# A notebook on binding a HicA family toxin

## The starting design and how it sits

The target is a HicA family toxin from Nitrobacteraceae, a type II toxin-antitoxin protein; the sequence used may be one domain of it. Everything below, structures and outcomes alike, is computed, and nothing has been measured at the bench.

Target sequence: MGAISKAMRRNESYQKLSAYLSEQGYPFEPVHGSKHPYLLVDLKQGSKVKFFFPASASDHRSADNCVAQIKRLIRERLGGQFHHDAP

Starting binder sequence: SSEEEEREKRRLLLIMLRSINIILASRGAPPLARDAEEMSISQLDDVVKDGLKQLSMDEFGEFQRLVNALQ

Predicted complex (target, then binder):
């Protein structure tokens, strides 16, 4: 696990995502050093996802929206069995 | 190795670009790039950055789904 920058620790999306993932017990690590930061999230049982979040506070996508989106992504991956009307 | 890391970085950027272009197509917009295989990593980074800025909140959620599905 790499160290995160001071700016990343202050990123509202990162703060809310990390709080949610910690509360749910999903290990995660930030992947940085590129223009497109993401969290590598361990959903357990060999399942991992990449979740991209805004690097800038000026981005129009809110931190609460990011949390809602990671919840949906995790639900889809873990629930897996809800593919009834998928194409 | 450094070469392997660059290949993996390029692969991820291409997956991200493909995901963005699928979303743009669903709204009737042209793709950001047509010959991504000829682009440098620096060019891919910039195109992906621009593409992500164009996405709505709902489209950013779909981007997450597509990137993870295309892995």
């Amino acid at each position: 696990m790499g160290a995160i920058s001071k700016a990343m620790r202050r990123n509202e999306s990162y703060q809310k995502l990390s709080a949610y993932l910690s509360e749910q017990g999903y290990p995660f690590e930030p992947v940085h050093g590129s223009k497109h930061p993401y969290l590598l999230v361990d959903l357990k049982q060999g399942s991992k996802v990449k979740f991209f979040f805004p690097a800038s506070a000026s981005d129009h996508r809110s931190a609460d929206n990011c949390v809602a989106q990671i919840k949906r992504l995790i639900r889809e991956r873990l629930g897996g069995q809800f593919h009834h009307d998928a194409p | 190795s450094s070469e392997e890391e660059e290949r993996e970085k390029r692969r991820l950027l291409l997956i991200m670009l493909r995901s963005i272009n699928i979303i743009l197509a669903s709204r009737g917009a042209p793709p950001l790039a047509r010959d991504a295989e000829e682009m440098s990593i620096s060019q891919l980074d910039d195109v992906v950055k621009d593409g992500l800025k164009q996405l709505s909140m709902d489209e950013f959620g779909e981007f997450q789904r597509l990137v993870n599905a295309l892995q």

The binder is a 71-residue minibinder with three helices. In the predicted complex, helix 1 lays Leu12 and Met16 over a strand region of the target, touching Tyr38, Lys50 and Phe52, with Met16 also reaching His36. Helix 2 brings acidic Asp45 and Asp46 to the target's Lys35 and His36, and Val48 rests on His36 too. Near the end of that helix and in the loop after it, the backbones of Leu52 and Leu55 hydrogen-bond to the target's Arg61 and His60.

Helix 3 covers the most ground. Met57 and Phe60 meet Arg61, Phe63 and Gln64 meet Phe52, and Asn68 sits by Val49 and Lys50. At the chain's end, Gln71 hydrogen-bonds to Lys50. The surface is thus mixed: an aromatic strand ringed by positive charge. In what follows, each design is built on the incumbent, the best design so far.

## Helix 3 over the phenylalanine strand

The Q64N variant's engagement with the target is predicted to intensify, and it becomes the incumbent. Position 64 faces the target's Phe51 and Phe52. Asn64 keeps everything Gln64 does: contact with both rings and a side-chain hydrogen bond to the backbone of Phe52. Nearby, Met57 gains contact with the target's Ser62 and Phe60 with its Pro54, while Leu55's backbone hydrogen bond to His60 disappears. One plausible reason for the gain is that the shorter side chain offers the same amide with less flexibility to lose.

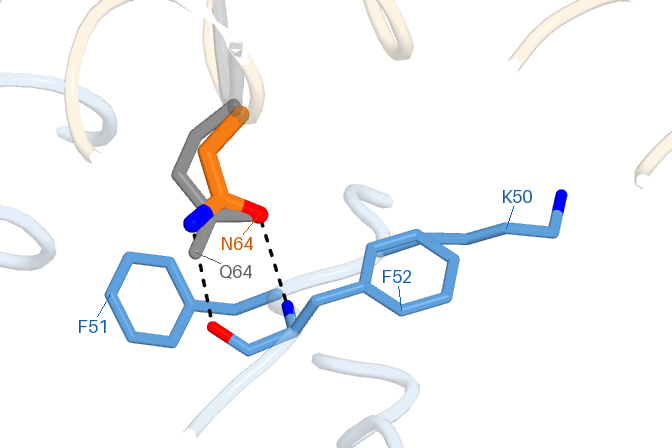
Close-up of Q64N, with the old side chain in gray, the new one in orange and the target's Lys50, Phe51 and Phe52 in blue. Dashes in these pictures mark polar contacts in a single prediction; a bond that most other predictions lack is treated as absent in the text.

## The end of helix 2 and the chain's last residue

Entry for L52V with Q71H: relative to the incumbent, binding is predicted to deteriorate, so the incumbent stays. Val52, near the end of helix 2, still makes its backbone hydrogen bond to the target's Arg61. At the chain's end, Gln71's hydrogen bond to Lys50 gives way to a loose brush from His71, and Met57 loses Ser62. The weaker tie to Lys50 may contribute, but the two mutations are not separated.

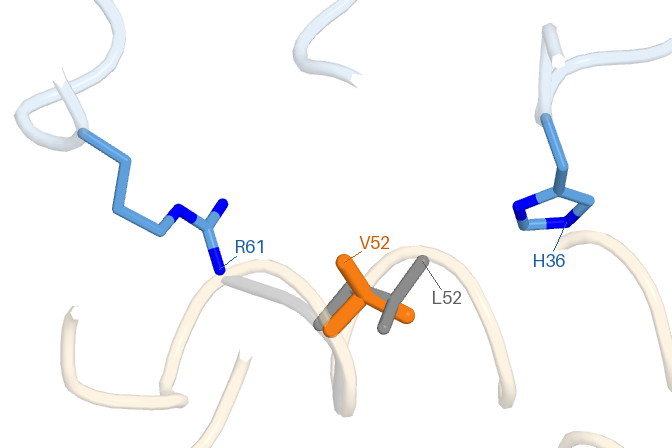
Close-up of L52V, with the target's His36 and Arg61 drawn.

The variant pairing F60Y with Q71Y, set against the incumbent, is predicted to be a weaker binder of the target, and it is not carried forward. Tyr60, on helix 3, stays against the target's Phe52, Phe53 and Pro54 but no longer touches Arg61. Tyr71 rests on Lys50 without the hydrogen bond that Gln71 makes. Both changes trim contact with a positively charged residue, which may matter, though either mutation could be responsible.

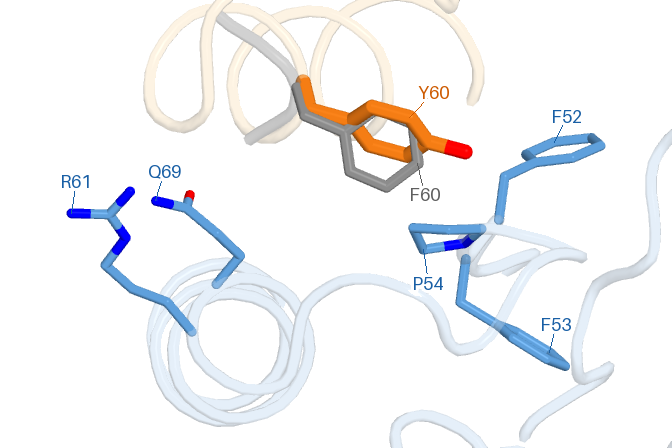
Close-up of F60Y, with the target's Phe52, Phe53, Pro54, Arg61 and Gln69 drawn.

## Helix 2 at Lys35 and His36

Provided D45L and L55I are present together, the binder's hold on the target is predicted to loosen; the incumbent remains. Asp45 sits against the target's Lys35 and hydrogen-bonds to His36 through both its backbone and its side chain. Leu45 is left with only faint contact to the two. In the loop, Leu55 has just a slight touch on Arg61, and Ile55 has nothing lasting. A greasy side chain cannot replace an acid's charge and hydrogen bonding here, which probably accounts for some of the loss.

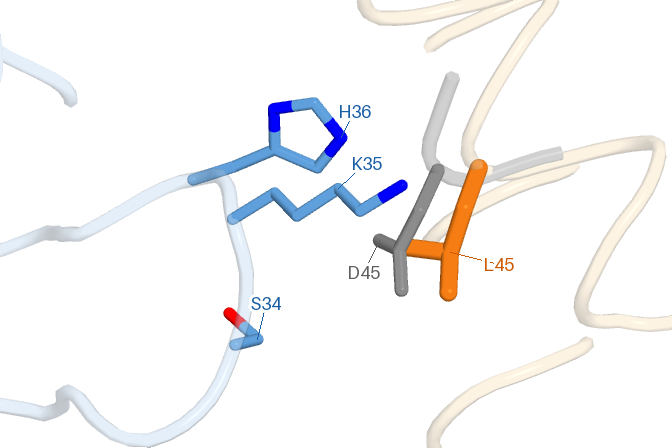
Close-up of D45L in the design that also carries L55I, with the target's Ser34, Lys35 and His36 drawn.

Relative to the incumbent, D45L combined with R65F is predicted to weaken the association with the target, and the incumbent holds its place. This time Leu45 does lie against Lys35, yet both hydrogen bonds to His36 are still gone. Phe65, on helix 3, settles on the target's Glu76, where Arg65 had only glancing contact with Leu73 and Glu76. The lost polar contacts at position 45 again offer a likely reason, but exchanging a positive residue for a neutral one near Glu76 may also count.

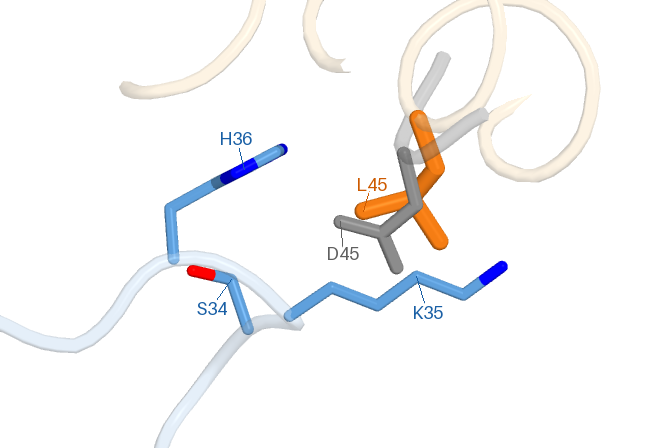
Close-up of D45L in the design that also carries R65F, with the target's Ser34, Lys35 and His36 drawn.

On the matter of D46N with N68T, binding is predicted to suffer badly, and the pair is set aside. Asp46 has no lasting contact in the incumbent's model, and Asn46 actually gains a hydrogen bond to the target's Lys35. The visible damage is on helix 3. Asn68 lies on Val49 and hydrogen-bonds through its side chain to the backbone of Lys50; Thr68 abandons both and turns to Leu73 and Arg77. Met57's backbone hydrogen bond to Gln69 goes as well. Thr68 is shorter and lacks the amide, so it is the likelier culprit, though the pair leaves that unproven.

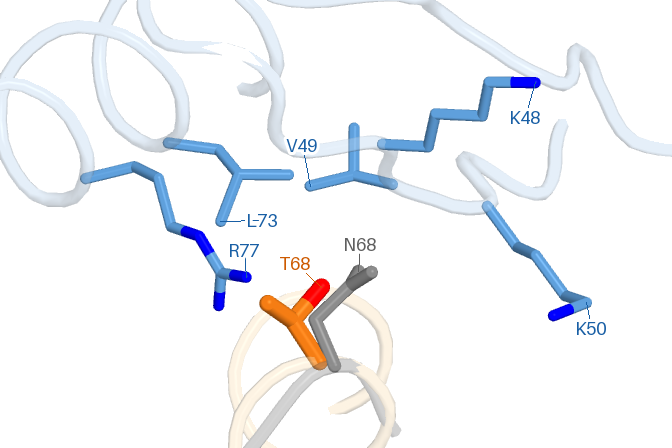
Close-up of N68T, with the target's Lys48, Val49, Lys50, Leu73 and Arg77 drawn.

## The outer face of helix 3

The R65E variant's engagement with the target is predicted to remain about steady, and the incumbent is kept. Arg65 only grazes the target's Leu73 and Glu76. Glu65 forms a salt bridge with the target's Arg72 but also comes close to Glu76, which carries the same negative charge. The attraction and the repulsion may roughly cancel.

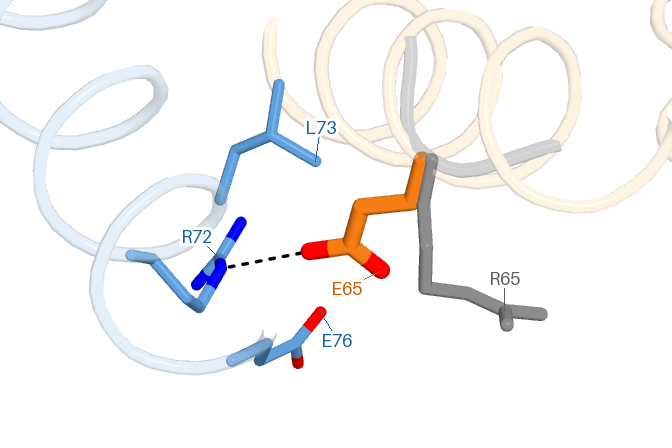
Close-up of R65E, with the target's Arg72, Leu73 and Glu76 drawn.

Entry for R65H: relative to the incumbent, binding is predicted to persist nearly unchanged, and the incumbent stands. His65 makes more of the site than Arg65 does, touching the target's Arg72, Leu73 and Glu76 and hydrogen-bonding to Glu76. The contacts do not explain why this brings no gain; perhaps this outer position simply carries little weight.

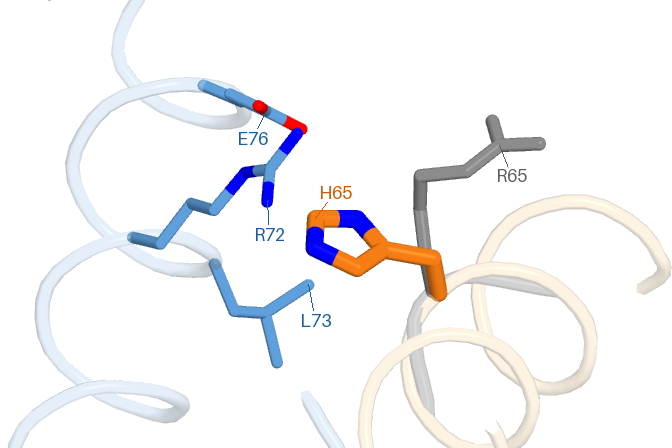
Close-up of R65H, with the target's Arg72, Leu73 and Glu76 drawn.

## Where helix 2 meets the loop

The variant joining K53Y and S56A, set against the incumbent, is predicted to be a much weaker binder of the target, and it goes no further. Lys53, at the end of helix 2, has only slight contact with the target's Arg61, and Ser56, in the loop, has none that lasts. The variant's placement on the target is too uncertain for its new contacts to be read. The old contacts give little warning of so large a drop, and the cause stays open.

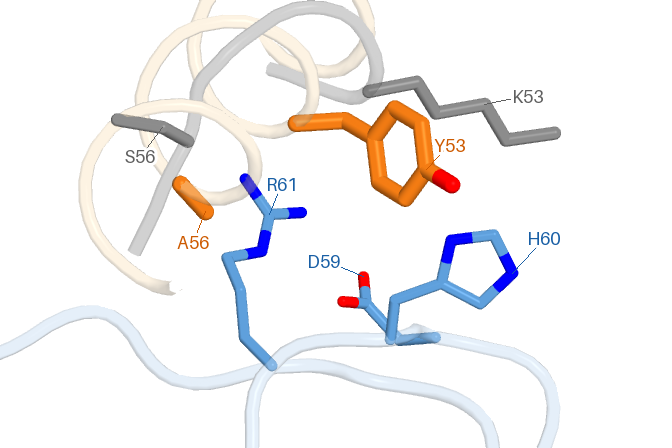
Close-up of K53Y and S56A, the variant laid onto the earlier design's pose, with the target's Asp59, His60 and Arg61 drawn.

## Helix 1's far side and the His36 contact

Provided R18Q is present, the binder's hold on the target is predicted to stay about the same, and the incumbent is retained. Neither Arg18 nor Gln18, on helix 1, has a lasting contact with the target, which fits the flat result. Elsewhere, Leu55's backbone regains its hydrogen bond to His60 while Met57 loses Ser62.

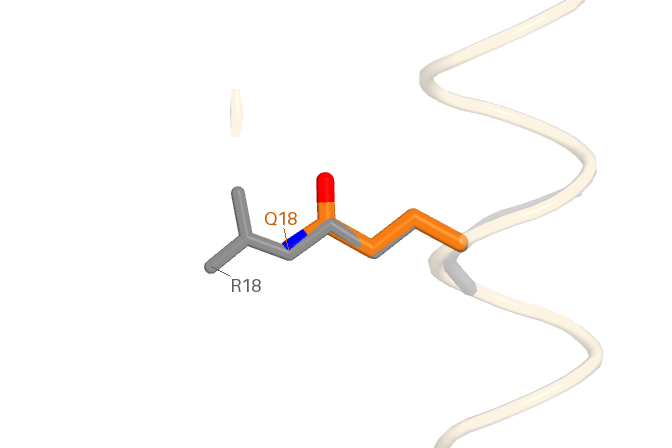
Close-up of R18Q, where no target residue is close enough to be drawn.

Relative to the incumbent, V48L is predicted to leave the association with the target about as it was, so the incumbent continues. Val48, on helix 2, rests on the target's His36, and the slightly larger Leu48 does the same. One greasy side chain stands in for another, a likely reason for the even result. The same small exchange appears around the loop: Leu55 gains His60 and Met57 loses Ser62.

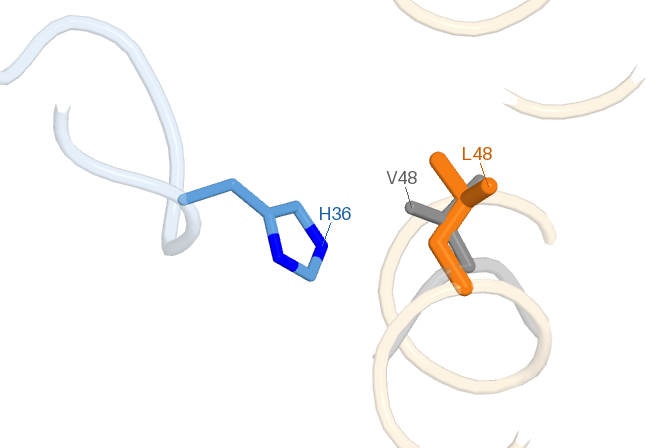
Close-up of V48L, with the target's His36 drawn.

## The aromatic center around Phe52

On the matter of F63Y with N64A, binding is predicted to suffer severely, and the incumbent is unchanged. Both positions sit on helix 3 over the target's Phe52: Phe63 lies on its ring, and Asn64 adds contact with Phe51 and a side-chain hydrogen bond to Phe52's backbone. No trustworthy placement emerges for the variant, so its own contacts cannot be described. Ala64 has no amide with which to make that hydrogen bond, a probable part of the loss, while Tyr63 brings a polar hydroxyl to a greasy spot.

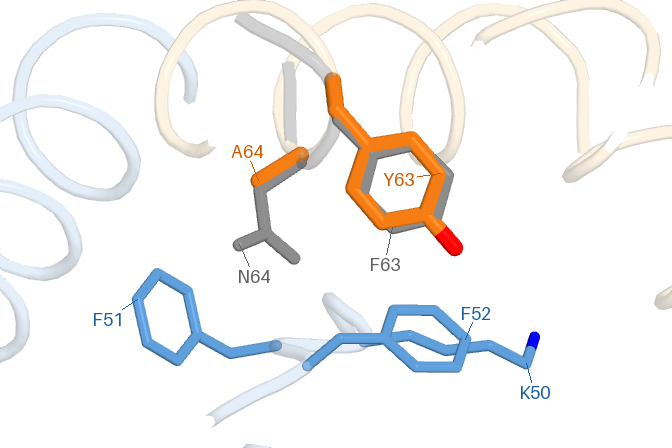
Close-up of N64A and F63Y, the variant laid onto the earlier design's pose, with the target's Lys50, Phe51 and Phe52 drawn.

The engagement of the variant carrying F63L and N68Q is predicted to fade sharply, and it is not adopted. Gln68 looks well placed: it keeps the target's Val49 and the hydrogen bond to Lys50's backbone, and adds Leu73 and a hydrogen bond to Arg77. Leu63, however, loses Phe63's contact with Phe52. Leu52 gains His36, and Met57's backbone hydrogen bond to Gln69 is lost. Losing an aromatic ring from the center is the more natural suspect, though the pairing prevents a firm verdict.

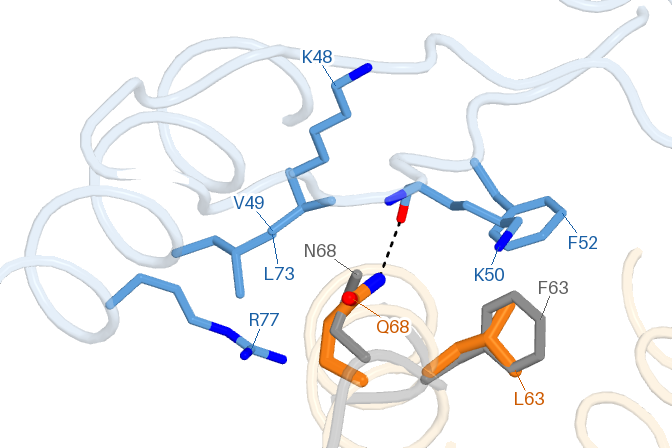
Close-up of N68Q and F63L, with the target's Lys48, Val49, Lys50, Phe52, Leu73 and Arg77 drawn.

Entry for L12M with F63M: relative to the incumbent, binding is predicted to deteriorate, and the incumbent stays in place. Met12, on helix 1, keeps the target's Lys50 and Phe52 but gives up Tyr38. Met63 has only marginal contact with Phe52. Met57's backbone hydrogen bond to Gln69 vanishes, while Gln71 gains some contact with Lys50. Flexible methionines probably fill this aromatic patch less well than Leu12 and Phe63 do, but the share owed to each is unknown.

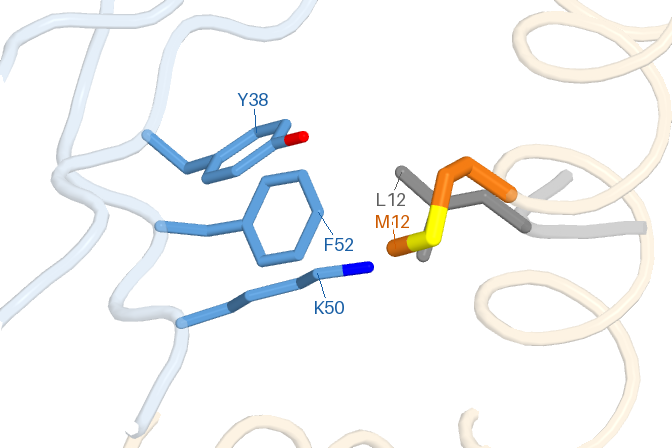
Close-up of L12M, with the target's Tyr38, Lys50 and Phe52 drawn.

The N64I variant, set against the incumbent, is predicted to be a far weaker binder of the target, and the incumbent keeps Asn64. This mutation stands alone, so the loss belongs to position 64. The variant has no reliable placement on the target, which leaves its new contacts unknown. Isoleucine is greasy but cannot form the side-chain hydrogen bond to Phe52's backbone, and that is the likeliest reason.

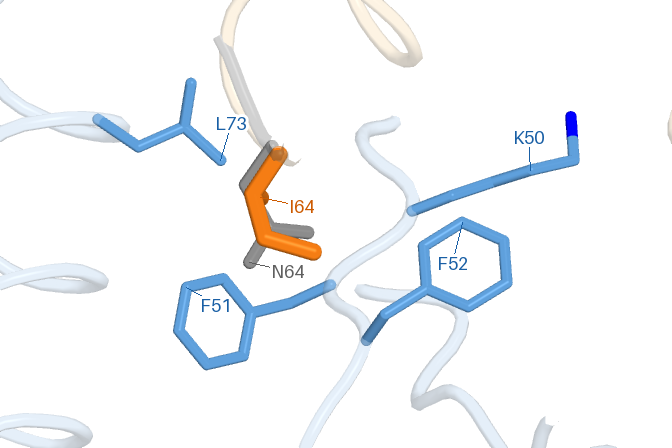
Close-up of N64I, the variant laid onto the earlier design's pose, with the target's Lys50, Phe51, Phe52 and Leu73 drawn.

## The start of helix 3 and the chain's end

Provided M57Q and Q71D are present together, the binder's hold on the target is predicted to tighten, and this design becomes the incumbent. Met57 touches the target's Arg61, Ser62 and Asn65, and its backbone hydrogen-bonds to Gln69. Gln57 keeps Arg61 and Asn65, gives up Gln69, and hydrogen-bonds through its side chain to both the backbone and the side chain of Ser62. At the chain's end, Asp71 replaces a hydrogen bond to Lys50 with a salt bridge. The binder's Arg11 now comes near Lys50, a like-charge approach that should cost a little. Polar and acidic groups plausibly suit these polar and positive neighbors, but the two contributions are not separated.

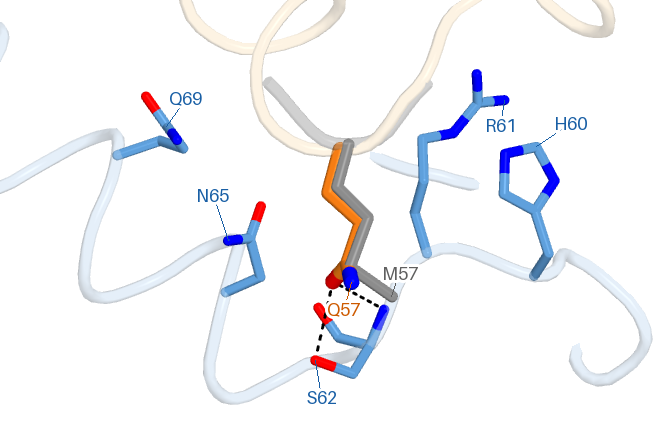
Close-up of M57Q, with the target's His60, Arg61, Ser62, Asn65 and Gln69 drawn.

## The whole interface

The last incumbent is the best design overall, and it is predicted to bind better than the starting one. It differs by three mutations: Q64N, M57Q and Q71D.

Final binder sequence: SSEEEEREKRRLLLIMLRSINIILASRGAPPLARDAEEMSISQLDDVVKDGLKQLSQDEFGEFNRLVNALD

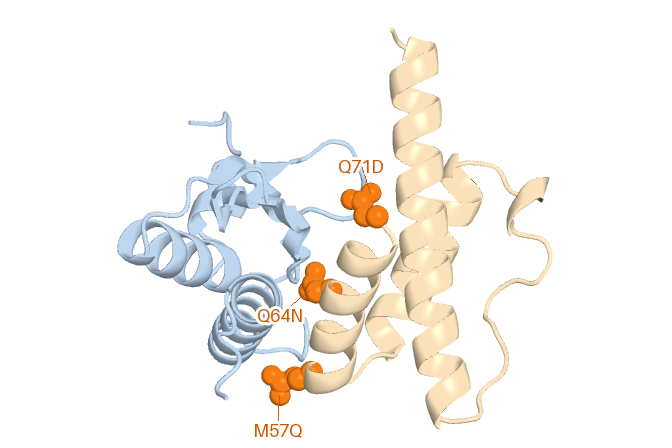
The whole final complex, with the target in pale blue, the binder in pale orange and the side chains that differ from the start as orange spheres.

## What this target wants from a binder

The predictions favor a greasy, aromatic center with polar and acidic groups around it. Over the target's Phe52, they favor keeping Phe63: tyrosine, leucine and methionine all accompany losses there, though always alongside another mutation. Leu12 and Phe60 also look worth keeping, on thinner, paired evidence.

Position 64 gives the clearest lesson. It wants a side chain that can hydrogen-bond to Phe52's backbone, and asparagine is favored over glutamine. Isoleucine alone is predicted to be very costly, and alanine fares badly in a pair. Asn68 probably serves a similar role at Lys50's backbone, but glutamine keeps that bond in a design that still fails to hold up, so the case is less certain.

Facing Lys35 and His36, an acid at position 45 is favored; leucine accompanies a loss in both pairings. Facing Lys50, an acid at position 71 appears in the best design, while histidine and tyrosine appear in weaker ones. Gln57 by Ser62 arrives together with that acid, so their credit is shared.

Positions 18, 48 and 65 tolerate the single mutations tried, which makes them reasonable places to vary for other purposes. The changes to avoid are those that strip hydrogen-bonding groups from position 64, remove the acid at 45, or disturb the ring at 63. Mutating 53 and 56 together also calls for caution, even though their contacts give no clear reason.